# Substitutions in an antibody Fv against ribosomal protein uL14

The starting design is an antibody Fv that sits across several strands and neighboring loops of large ribosomal subunit protein uL14 from Rickettsia bellii.

Target: MIQMQSILEVADNSGAKKVMCIKVLGGSHHMVAKLGDVIVVSIKEAIPGGKVKKGDVYKGVIVRTKTGVVRADGSTIKFDKNALVLLNKQDEPIGTRVFGPVTRELRAKKYVRIMSLAEEVL

Starting design: VH: QVQLVQSGAEVKKPGASVKVSCKGSGYTSTNYLEHWVRQAPGQRLEWIGEIISAFDLTYYNQKFKGRVTLTVDISASTAYMELSSLRSEDTAVYYCARTYFDEDYDQQMAVWGQGTLVTVSS VL: DVVMTQSPLSLPVTPGEPASISCRSSQSLVNSEGIIFLNWYLQKPGQSPQLLIYGASNRFSGVPDRFSGSGSGTDFTLKISRVEAEDVGVYYCMQYYQLPRTFGQGTKVEIK

Structure prediction before any mutation:
């Protein structure tokens, strides 16, 4: 689960490497974000000289969590690290590639474009 | 040296609106969170709302929802708070305060304006 | 809303002596990673508030080391090891764990 000041890895080729959650979106009661939720982040680590720099603020969609997702057959998909994909103001991926696996649960959250950019969909 | 300079004192009649400005100087980042806080005579500080400059994304204290509008003119480094349908209990000093996203986001409201007295009287 | 309760509300002090201000929240201000969402502000007479302590225990830039913050969960303390004349004013705790941001009632520190 993701909350304010959680650190996430960036799973795209935007140039950002690590981000910190500064707000959870989705209403006044949303203090915790899950896979497929959108959050506001600040960039904590980025590639030198890239178009994304430390201190920049972006939206991002969570694509992997340590707590994971439970499926209807009772199985759980968990990840070693929390990860997100950065979004622009139009809620579209900033990068052109998504690194590592994502899950089918993103389809229900209308992020089919992120799934199409991913190496693997679980 | 970051400074926030607010517009001057206002006297309003019940039912009117007021728009207070808050201009920043001495800092080059356009990524900040602008808060608005008020203090009625003899009372505690009360958070009105906040706006994320990068997205025009606003959050309001539910007590003011429907009467308050927050905006930002990034090119002028100026934030605005408009409060409508004024009542006598809205008489207070209104402060802007700013959080910059440079580091850990824990230095909330690290820079404050000088305050703007709004008096609502018949 | 998270209710913030300060005590005492009025604190007359003799210069050079210590002062202690308590702040209690109606719910925990600590996330699952142990991060604490509690700040302290000082409003000197006729001035805007200024940040003193962030994250319960970290002094903001330029704040003298006679100020210290402690606590976790729902109970927090601001201490002034030796009060100076410039320390007079109203001290507020604020939580930023959830919206709306809420402040305590304030503790007025004054020289007796």
């Amino acid at each position: 689960m993701i909350q304010m000041q959680s650190i996430l890895e960036v799973a795209d080729n935007s140039g950002a490497k690590k981000v910190m959650c500064i707000k959870v979106l989705g209403g006044s009661h949303h203090m915790v974000a899950k896979l497929g939720d959108v959050i506001v982040v600040s960039i904590k680590e980025a590639i030198p000289g890239g178009k994304v720099k430390k201190g920049d603020v972006y939206k991002g969609v969570i694509v992997r969590t340590k707590t994971g997702v439970v499926r209807a057959d009772g199985s759980t998909i968990k990840f070693d690290k929390n990860a997100l994909v950065l979004l622009n103001k139009q809620d579209e991926p900033i990068g052109t590639r998504v690194f590592g696996p994502v899950t089918r649960e993103l389809r229900a959250k209308k992020y089919v474009r992120i799934m199409s950019l991913a190496e693997e969909v679980l | 040296q970051v400074q926030l300079v607010q517009s001057g004192a206002e006297v309003k009649k019940p039912g009117a609106s007021v728009k207070v400005s808050c201009k920043g100087s001495g800092y080059t980042s356009t990524n900040y969170l602008e808060h608005w806080v008020r203090q009625a005579p003899g009372q505690r500080l009360e958070w009105i709302g906040e706006i994320i400059s990068a997205f025009d994304l606003t959050y309001y204290n539910q007590k003011f929802k429907g009467r308050v509008t927050l905006t930002v003119d990034i090119s002028a480094s100026t934030a605005y708070m408009e409060l409508s349908s004024l009542r006598s209990e809205d008489t207070a000093v209104y402060y802007c305060a700013r959080t910059y996203f440079d580091e850990d986001y824990d230095q909330q409201m690290a820079v404050w304006g000088q305050g703007t007295l709004v008096t609502v009287s018949s | 809303d998270v209710v913030m309760t300060q005590s005492p509300l009025s604190l007359p002090v003799t210069p050079g002596e210590p002062a202690s201000i308590s702040c209690r929240s109606s719910q925990s201000l600590v996330n699952s990673e142990g991060i604490i969402f509690l700040n302290w502000y000082l409003q000197k007479p006729g001035q805007s508030p200024q940040l003193l302590i962030y994250g319960a225990s970290n002094r903001f830039s330029g704040v003298p080391d006679r100020f210290s913050g402690s606590g976790s969960g729902t109970d927090f303390t601001l201490k002034i090891s030796r009060v100076e004349a410039e320390d007079v004013g109203v001290y507020y705790c604020m939580q930023y764990y959830q919206l709306p941001r809420t402040f305590g009632q304030g503790t007025k520190v004054e020289i007796k």

Nothing here is measured: the structures are computed, and every effect on binding reflects how a structure prediction model rates the interface. H: and L: mark the binder's heavy and light chains, and unprefixed residues are the target's. Numbering runs sequentially along each chain, not by an antibody scheme.

The heavy chain covers a hydrophobic patch of I22, V40 and V57, chiefly through H:I52, H:F55 and H:F101. Beside it, K23 forms a salt bridge with H:E50 but also lies near the positive L:R101. CDR-L1 holds the N-terminal stretch from Q3 to Q5, and CDR-L3 rests against M31.

## H:N31S + H:F55L + L:Y96G

H:N31 in CDR-H1 touches V57, while H:F55 in CDR-H2 spans V57, Y58, K59 and K89. L:Y96 in CDR-L3 only grazes M4 and Q5. Predicted affinity increases, and this variant becomes the working design.

The serine contacts D56 and V57 and hydrogen-bonds to the V57 backbone. The leucine meets V40, Y58 and K59, the glycine hardly reaches M4, and H:Y105 leaves M4 and I22. Smaller side chains may let the loops settle better, but no single substitution can take the credit.

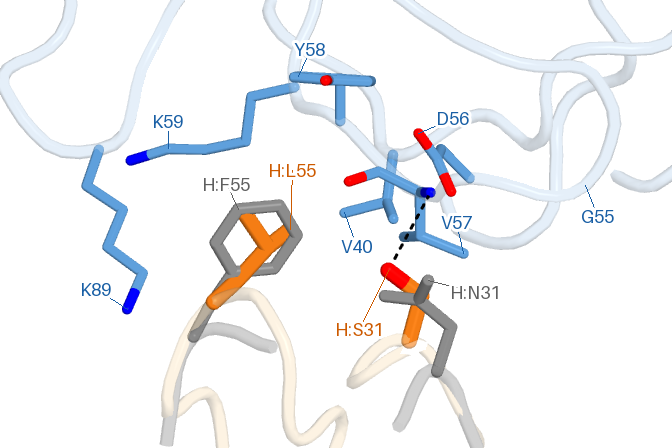
H:F55L and H:N31S near V40, D56, V57, Y58 and K59, with old side chains gray, new ones orange and target residues blue. The close-ups each come from a single predicted structure, whose polar contacts are dashed; the text follows the consensus of the predictions, so the two can differ.

## H:D106H

H:D106 in CDR-H3 lies against Q5. Histidine leaves predicted affinity about level, so aspartate stays.

The Q5 contact survives, while polar contacts elsewhere come and go. The negative charge seems dispensable here.

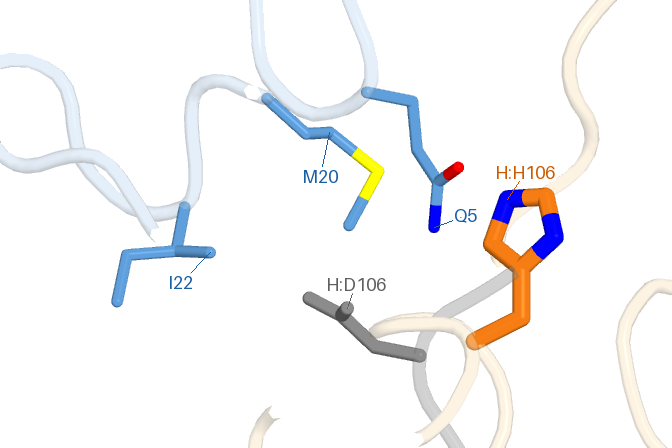
H:D106H with Q5, M20 and I22.

## H:A54W

H:A54 in CDR-H2 makes only glancing contact with V57 and K89. By the score, tryptophan is equivalent, and it is not kept.

Its backbone hydrogen-bonds to K89, which also gains a salt bridge to H:D56. The large ring finds no steady packing, which may explain why its bulk adds nothing.

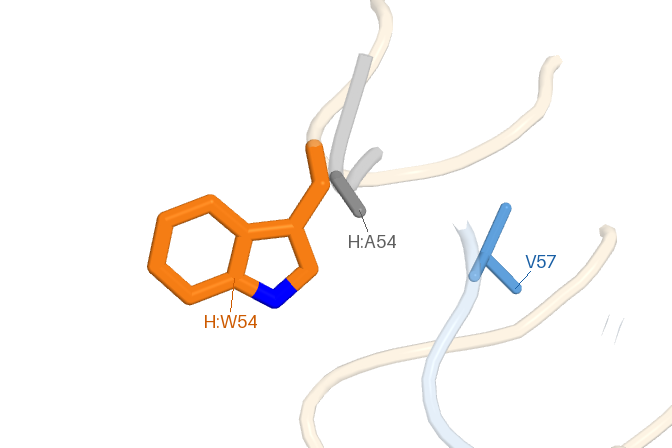
H:A54W beside V57.

## L:L99E

L:L99 in CDR-L3 just brushes K23. Predicted affinity is essentially unchanged, and leucine remains.

Glutamate does form a salt bridge with K23. The cost of stripping water from the charged groups may cancel the attraction.

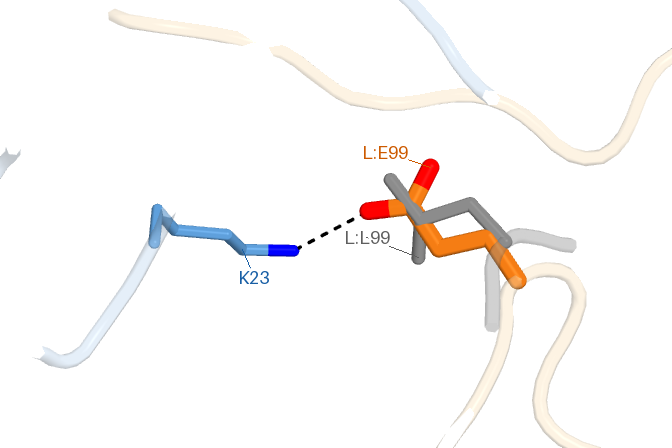
L:L99E beside K23.

## L:Y97F

L:Y97 in CDR-L3 leans on M31 and hydrogen-bonds to Q3. The variant is slightly superior by the score, and L:Y97F joins the working design.

Phenylalanine keeps the M31 contact and gives up the hydrogen bond. The ring against methionine is probably the useful part, with the hydroxyl contributing little.

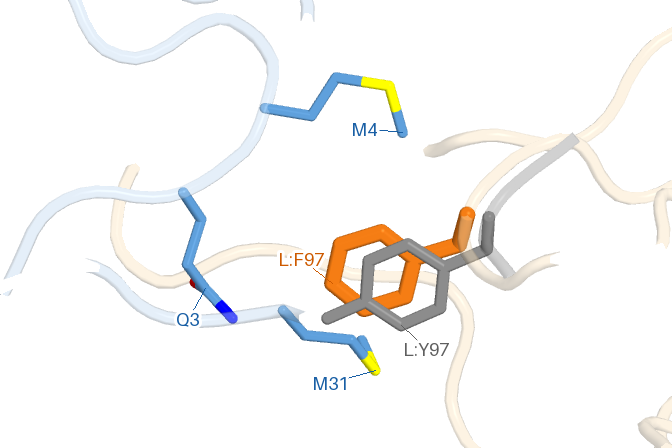
L:Y97F with Q3, M4 and M31.

## H:S31M

In the working design, H:S31 touches V57. With methionine, predicted affinity decreases, so serine is retained.

Methionine reaches both D56 and V57, but H:I52 moves from V40 to K23, and CDR-L1 loses packing against Q3 and S6. A long side chain at this strand may push the Fv into a less favorable seat.

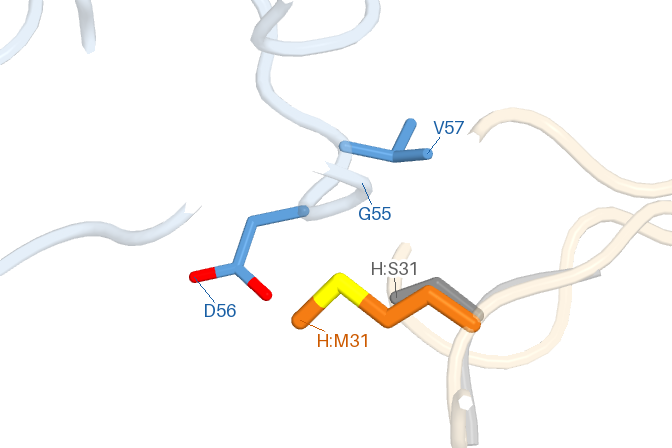
H:S31M with G55, D56 and V57.

## H:Q108V + L:F97Y + L:R101Y

H:Q108 in CDR-H3 skims M4, while in CDR-L3, L:F97 contacts M31 and L:R101 sits near the like-charged K23. The combination ties with the working design and is set aside.

L:Y101 replaces the charge clash with a hydrogen bond to K23, L:Y97 stays on M31, and the valine has no lasting target contact. Relief of repulsion might be offset by restoring the slightly less favored tyrosine at L:97, but the effects cannot be separated.

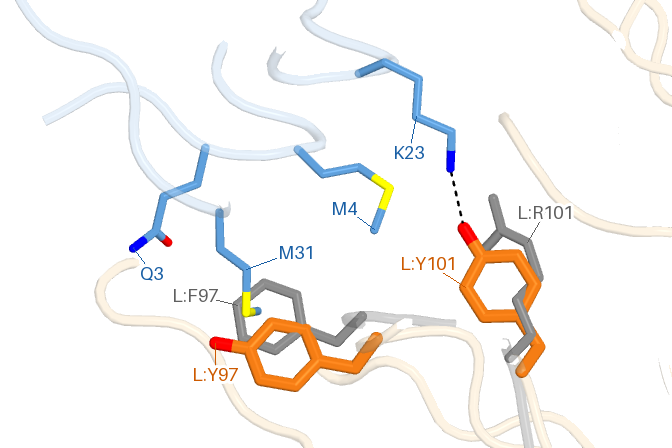
L:F97Y and L:R101Y with Q3, M4, K23 and M31.

## H:I52L

H:I52 in CDR-H2 sits against V40. Swapping in its isomer makes no appreciable difference to predicted affinity, and isoleucine stays.

Leucine touches V57 as well as V40. The two similarly sized hydrophobic side chains apparently serve equally well.

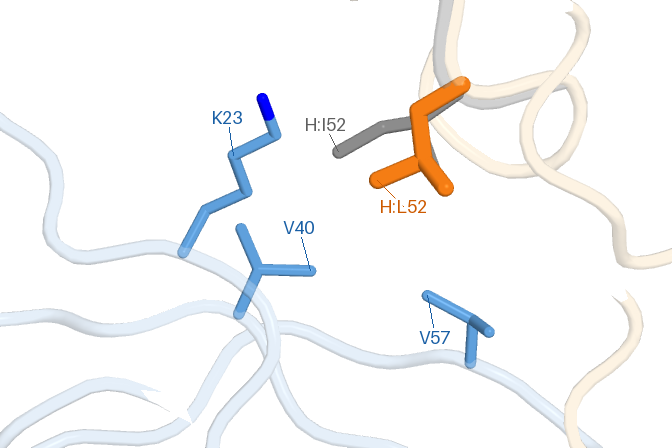
H:I52L with K23, V40 and V57.

## H:I52Y

The same isoleucine on V40 now becomes tyrosine. The variant is comparable by the score and is not adopted.

The ring covers I22 and V40, but the H:E50 salt bridge to K23 disappears, as does the L:S32 backbone hydrogen bond to Q3. Added packing may be balancing lost polar contacts.

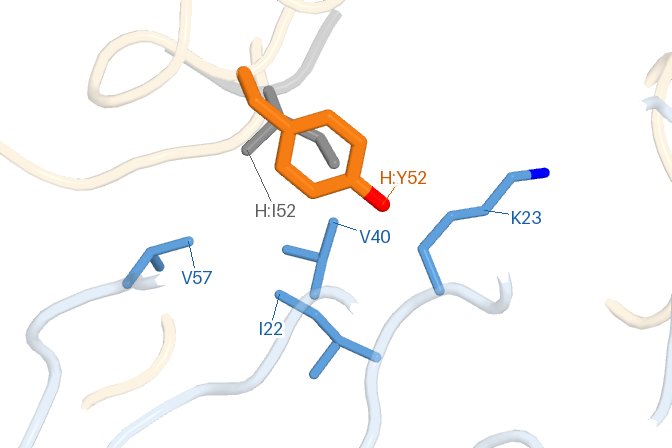
H:I52Y with I22, K23, V40 and V57.

## H:L55Y + L:I35H + L:Q98V

H:L55 currently covers V40 and V57, L:I35 in CDR-L1 touches Q5, and L:Q98 in CDR-L3 touches M31. Predicted affinity holds steady, and none of the three is carried forward.

Tyrosine lies along V57, Y58 and K59 and hydrogen-bonds to the K59 backbone. Histidine keeps the Q5 contact, whereas valine scarcely reaches M31. Both H:52 and H:55 leave V40, so gains and losses plausibly cancel.

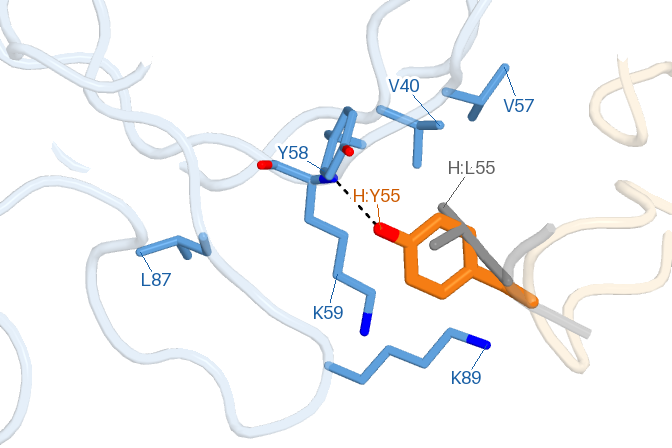
H:L55Y with V40, V57, Y58, K59 and K89.

## H:L55W + H:D102W + L:F97I

H:L55 starts on V40 and V57, and L:F97 on M31. H:D102 in CDR-H3 has no consistent target partner. The score puts this variant on a par with the working design, which stays as it is.

H:W55 spreads over V57, Y58, K59, N88 and K89 and hydrogen-bonds to the V57 backbone, while H:W102 reaches K54. L:I97 shifts to the target's histidine H30, and L:Q98 also leaves M31. Broader heavy-chain contact may merely compensate for that light-chain loss.

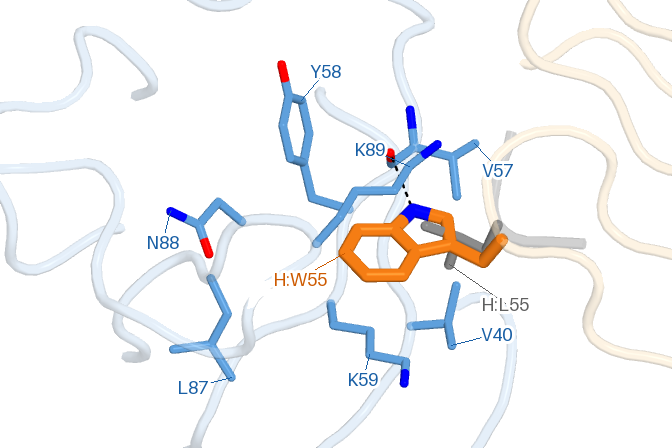
H:L55W with V40, V57, Y58, K59, N88 and K89.

## L:N31Q

L:N31 in CDR-L1 contacts Q3 and hydrogen-bonds to the M4 backbone. Glutamine increases predicted affinity and enters the working design.

It makes the same contacts, so they do not explain the gain. Conceivably the extra methylene lets the amide reach the backbone with less strain.

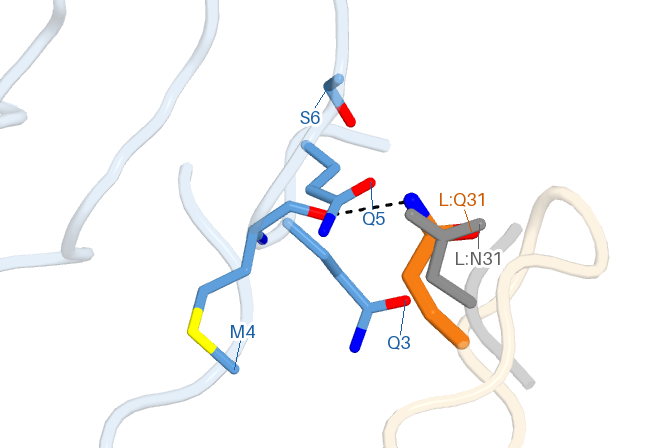
L:N31Q with Q3, M4, Q5 and S6.

## L:F37K

The ring of L:F37 in CDR-L1 lies against M4 and Q5. Lysine is far inferior by the score, and phenylalanine is kept.

Lysine still touches M4 and even hydrogen-bonds to Q5. However, it probably puts a charge in a sheltered spot while removing a broad nonpolar face. The heavy chain also shifts, with H:I52 leaving V40, H:A54 leaving V57 and H:F101 leaving S42.

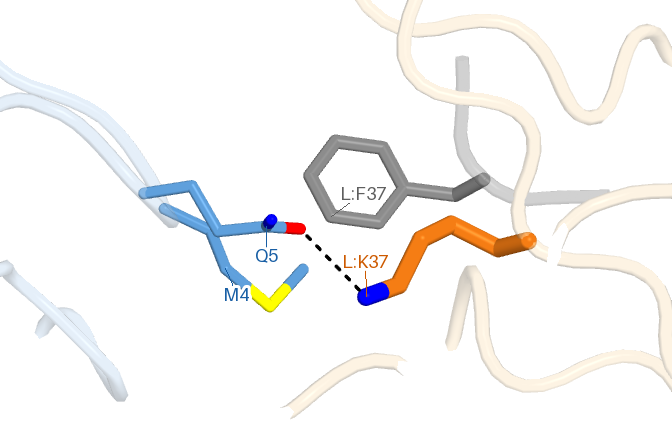
L:F37K with M4 and Q5.

## L:F97N

L:F97, the ring against M31, becomes a small polar amide. Predicted affinity decreases, so the substitution is dropped.

Asparagine makes only marginal contact with M4 and M31, and CDR-L1 loses its hydrogen bonds from L:Q31 to M4 and from L:E33 to S6. Considering the tyrosine and isoleucine variants too, this position likely needs nonpolar bulk.

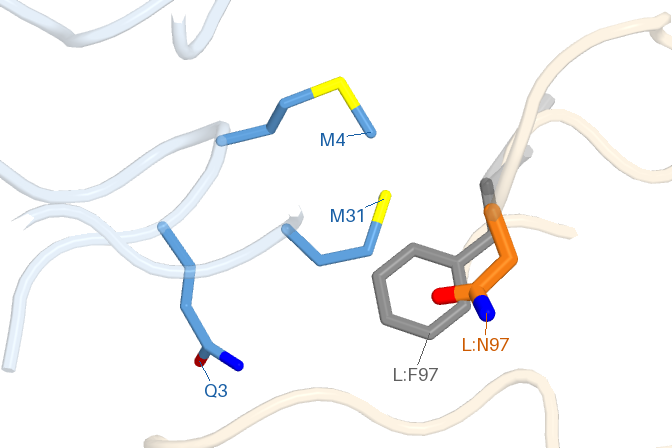
L:F97N with Q3, M4 and M31.

## L:I35N

L:I35 rests against Q5. Asparagine is neither superior nor inferior by the score, and isoleucine remains.

The Q5 contact persists, H:D106 gains a hydrogen bond to Q5, and L:Q98 leaves M31. As the histidine variant also suggests, L:35 seems able to meet this polar residue with varied side chains.

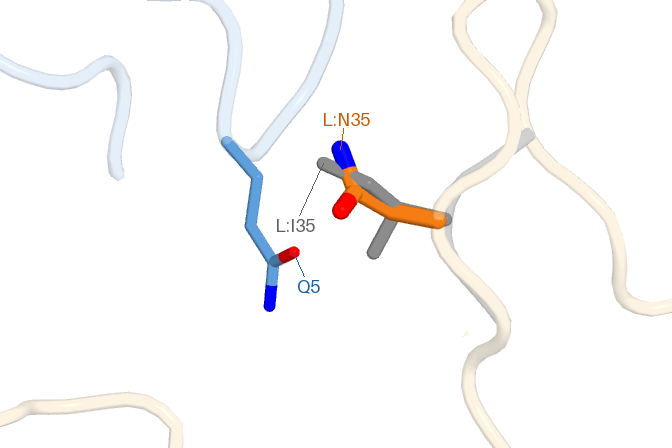
L:I35N beside Q5.

## The final design and what uL14 asks of a binder

The best design overall carries H:N31S + H:F55L + L:N31Q + L:Y96G + L:Y97F. It is far superior to the start by the score, and its interface is predicted with confidence.

Final design: VH: QVQLVQSGAEVKKPGASVKVSCKGSGYTSTSYLEHWVRQAPGQRLEWIGEIISALDLTYYNQKFKGRVTLTVDISASTAYMELSSLRSEDTAVYYCARTYFDEDYDQQMAVWGQGTLVTVSS VL: DVVMTQSPLSLPVTPGEPASISCRSSQSLVQSEGIIFLNWYLQKPGQSPQLLIYGASNRFSGVPDRFSGSGSGTDFTLKISRVEAEDVGVYYCMQGFQLPRTFGQGTKVEIK

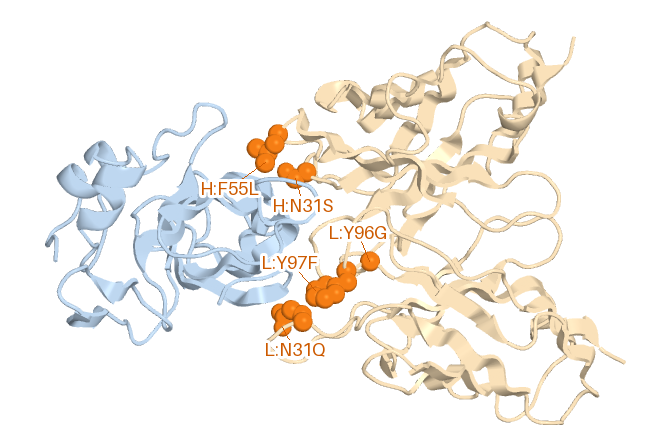
The final complex, with uL14 pale blue, the Fv pale orange and side chains that differ from the start as orange spheres.

The predictions favor a light chain that grips the target's N-terminal stretch with both packing and hydrogen bonds. Phenylalanine at L:37 covers M4 and Q5, glutamine at L:31 reaches the M4 backbone, and L:S32 and L:E33 bond to Q3 and S6. M31 suits a bulky nonpolar partner at L:97, with phenylalanine slightly ahead of tyrosine.

On the heavy chain, the favored design covers I22, V40 and V57 with hydrophobic residues at H:52, H:55 and H:101, and keeps a small serine at H:31. H:E50 and H:D106 pair with K23 and K44, although the aspartate appears replaceable.

The predictions argue against lysine at L:37 above all, and also against a small polar residue at L:97 or a long one at H:31. Larger aromatics in CDR-H2 and another salt bridge to K23 add contacts in these variants without raising predicted affinity.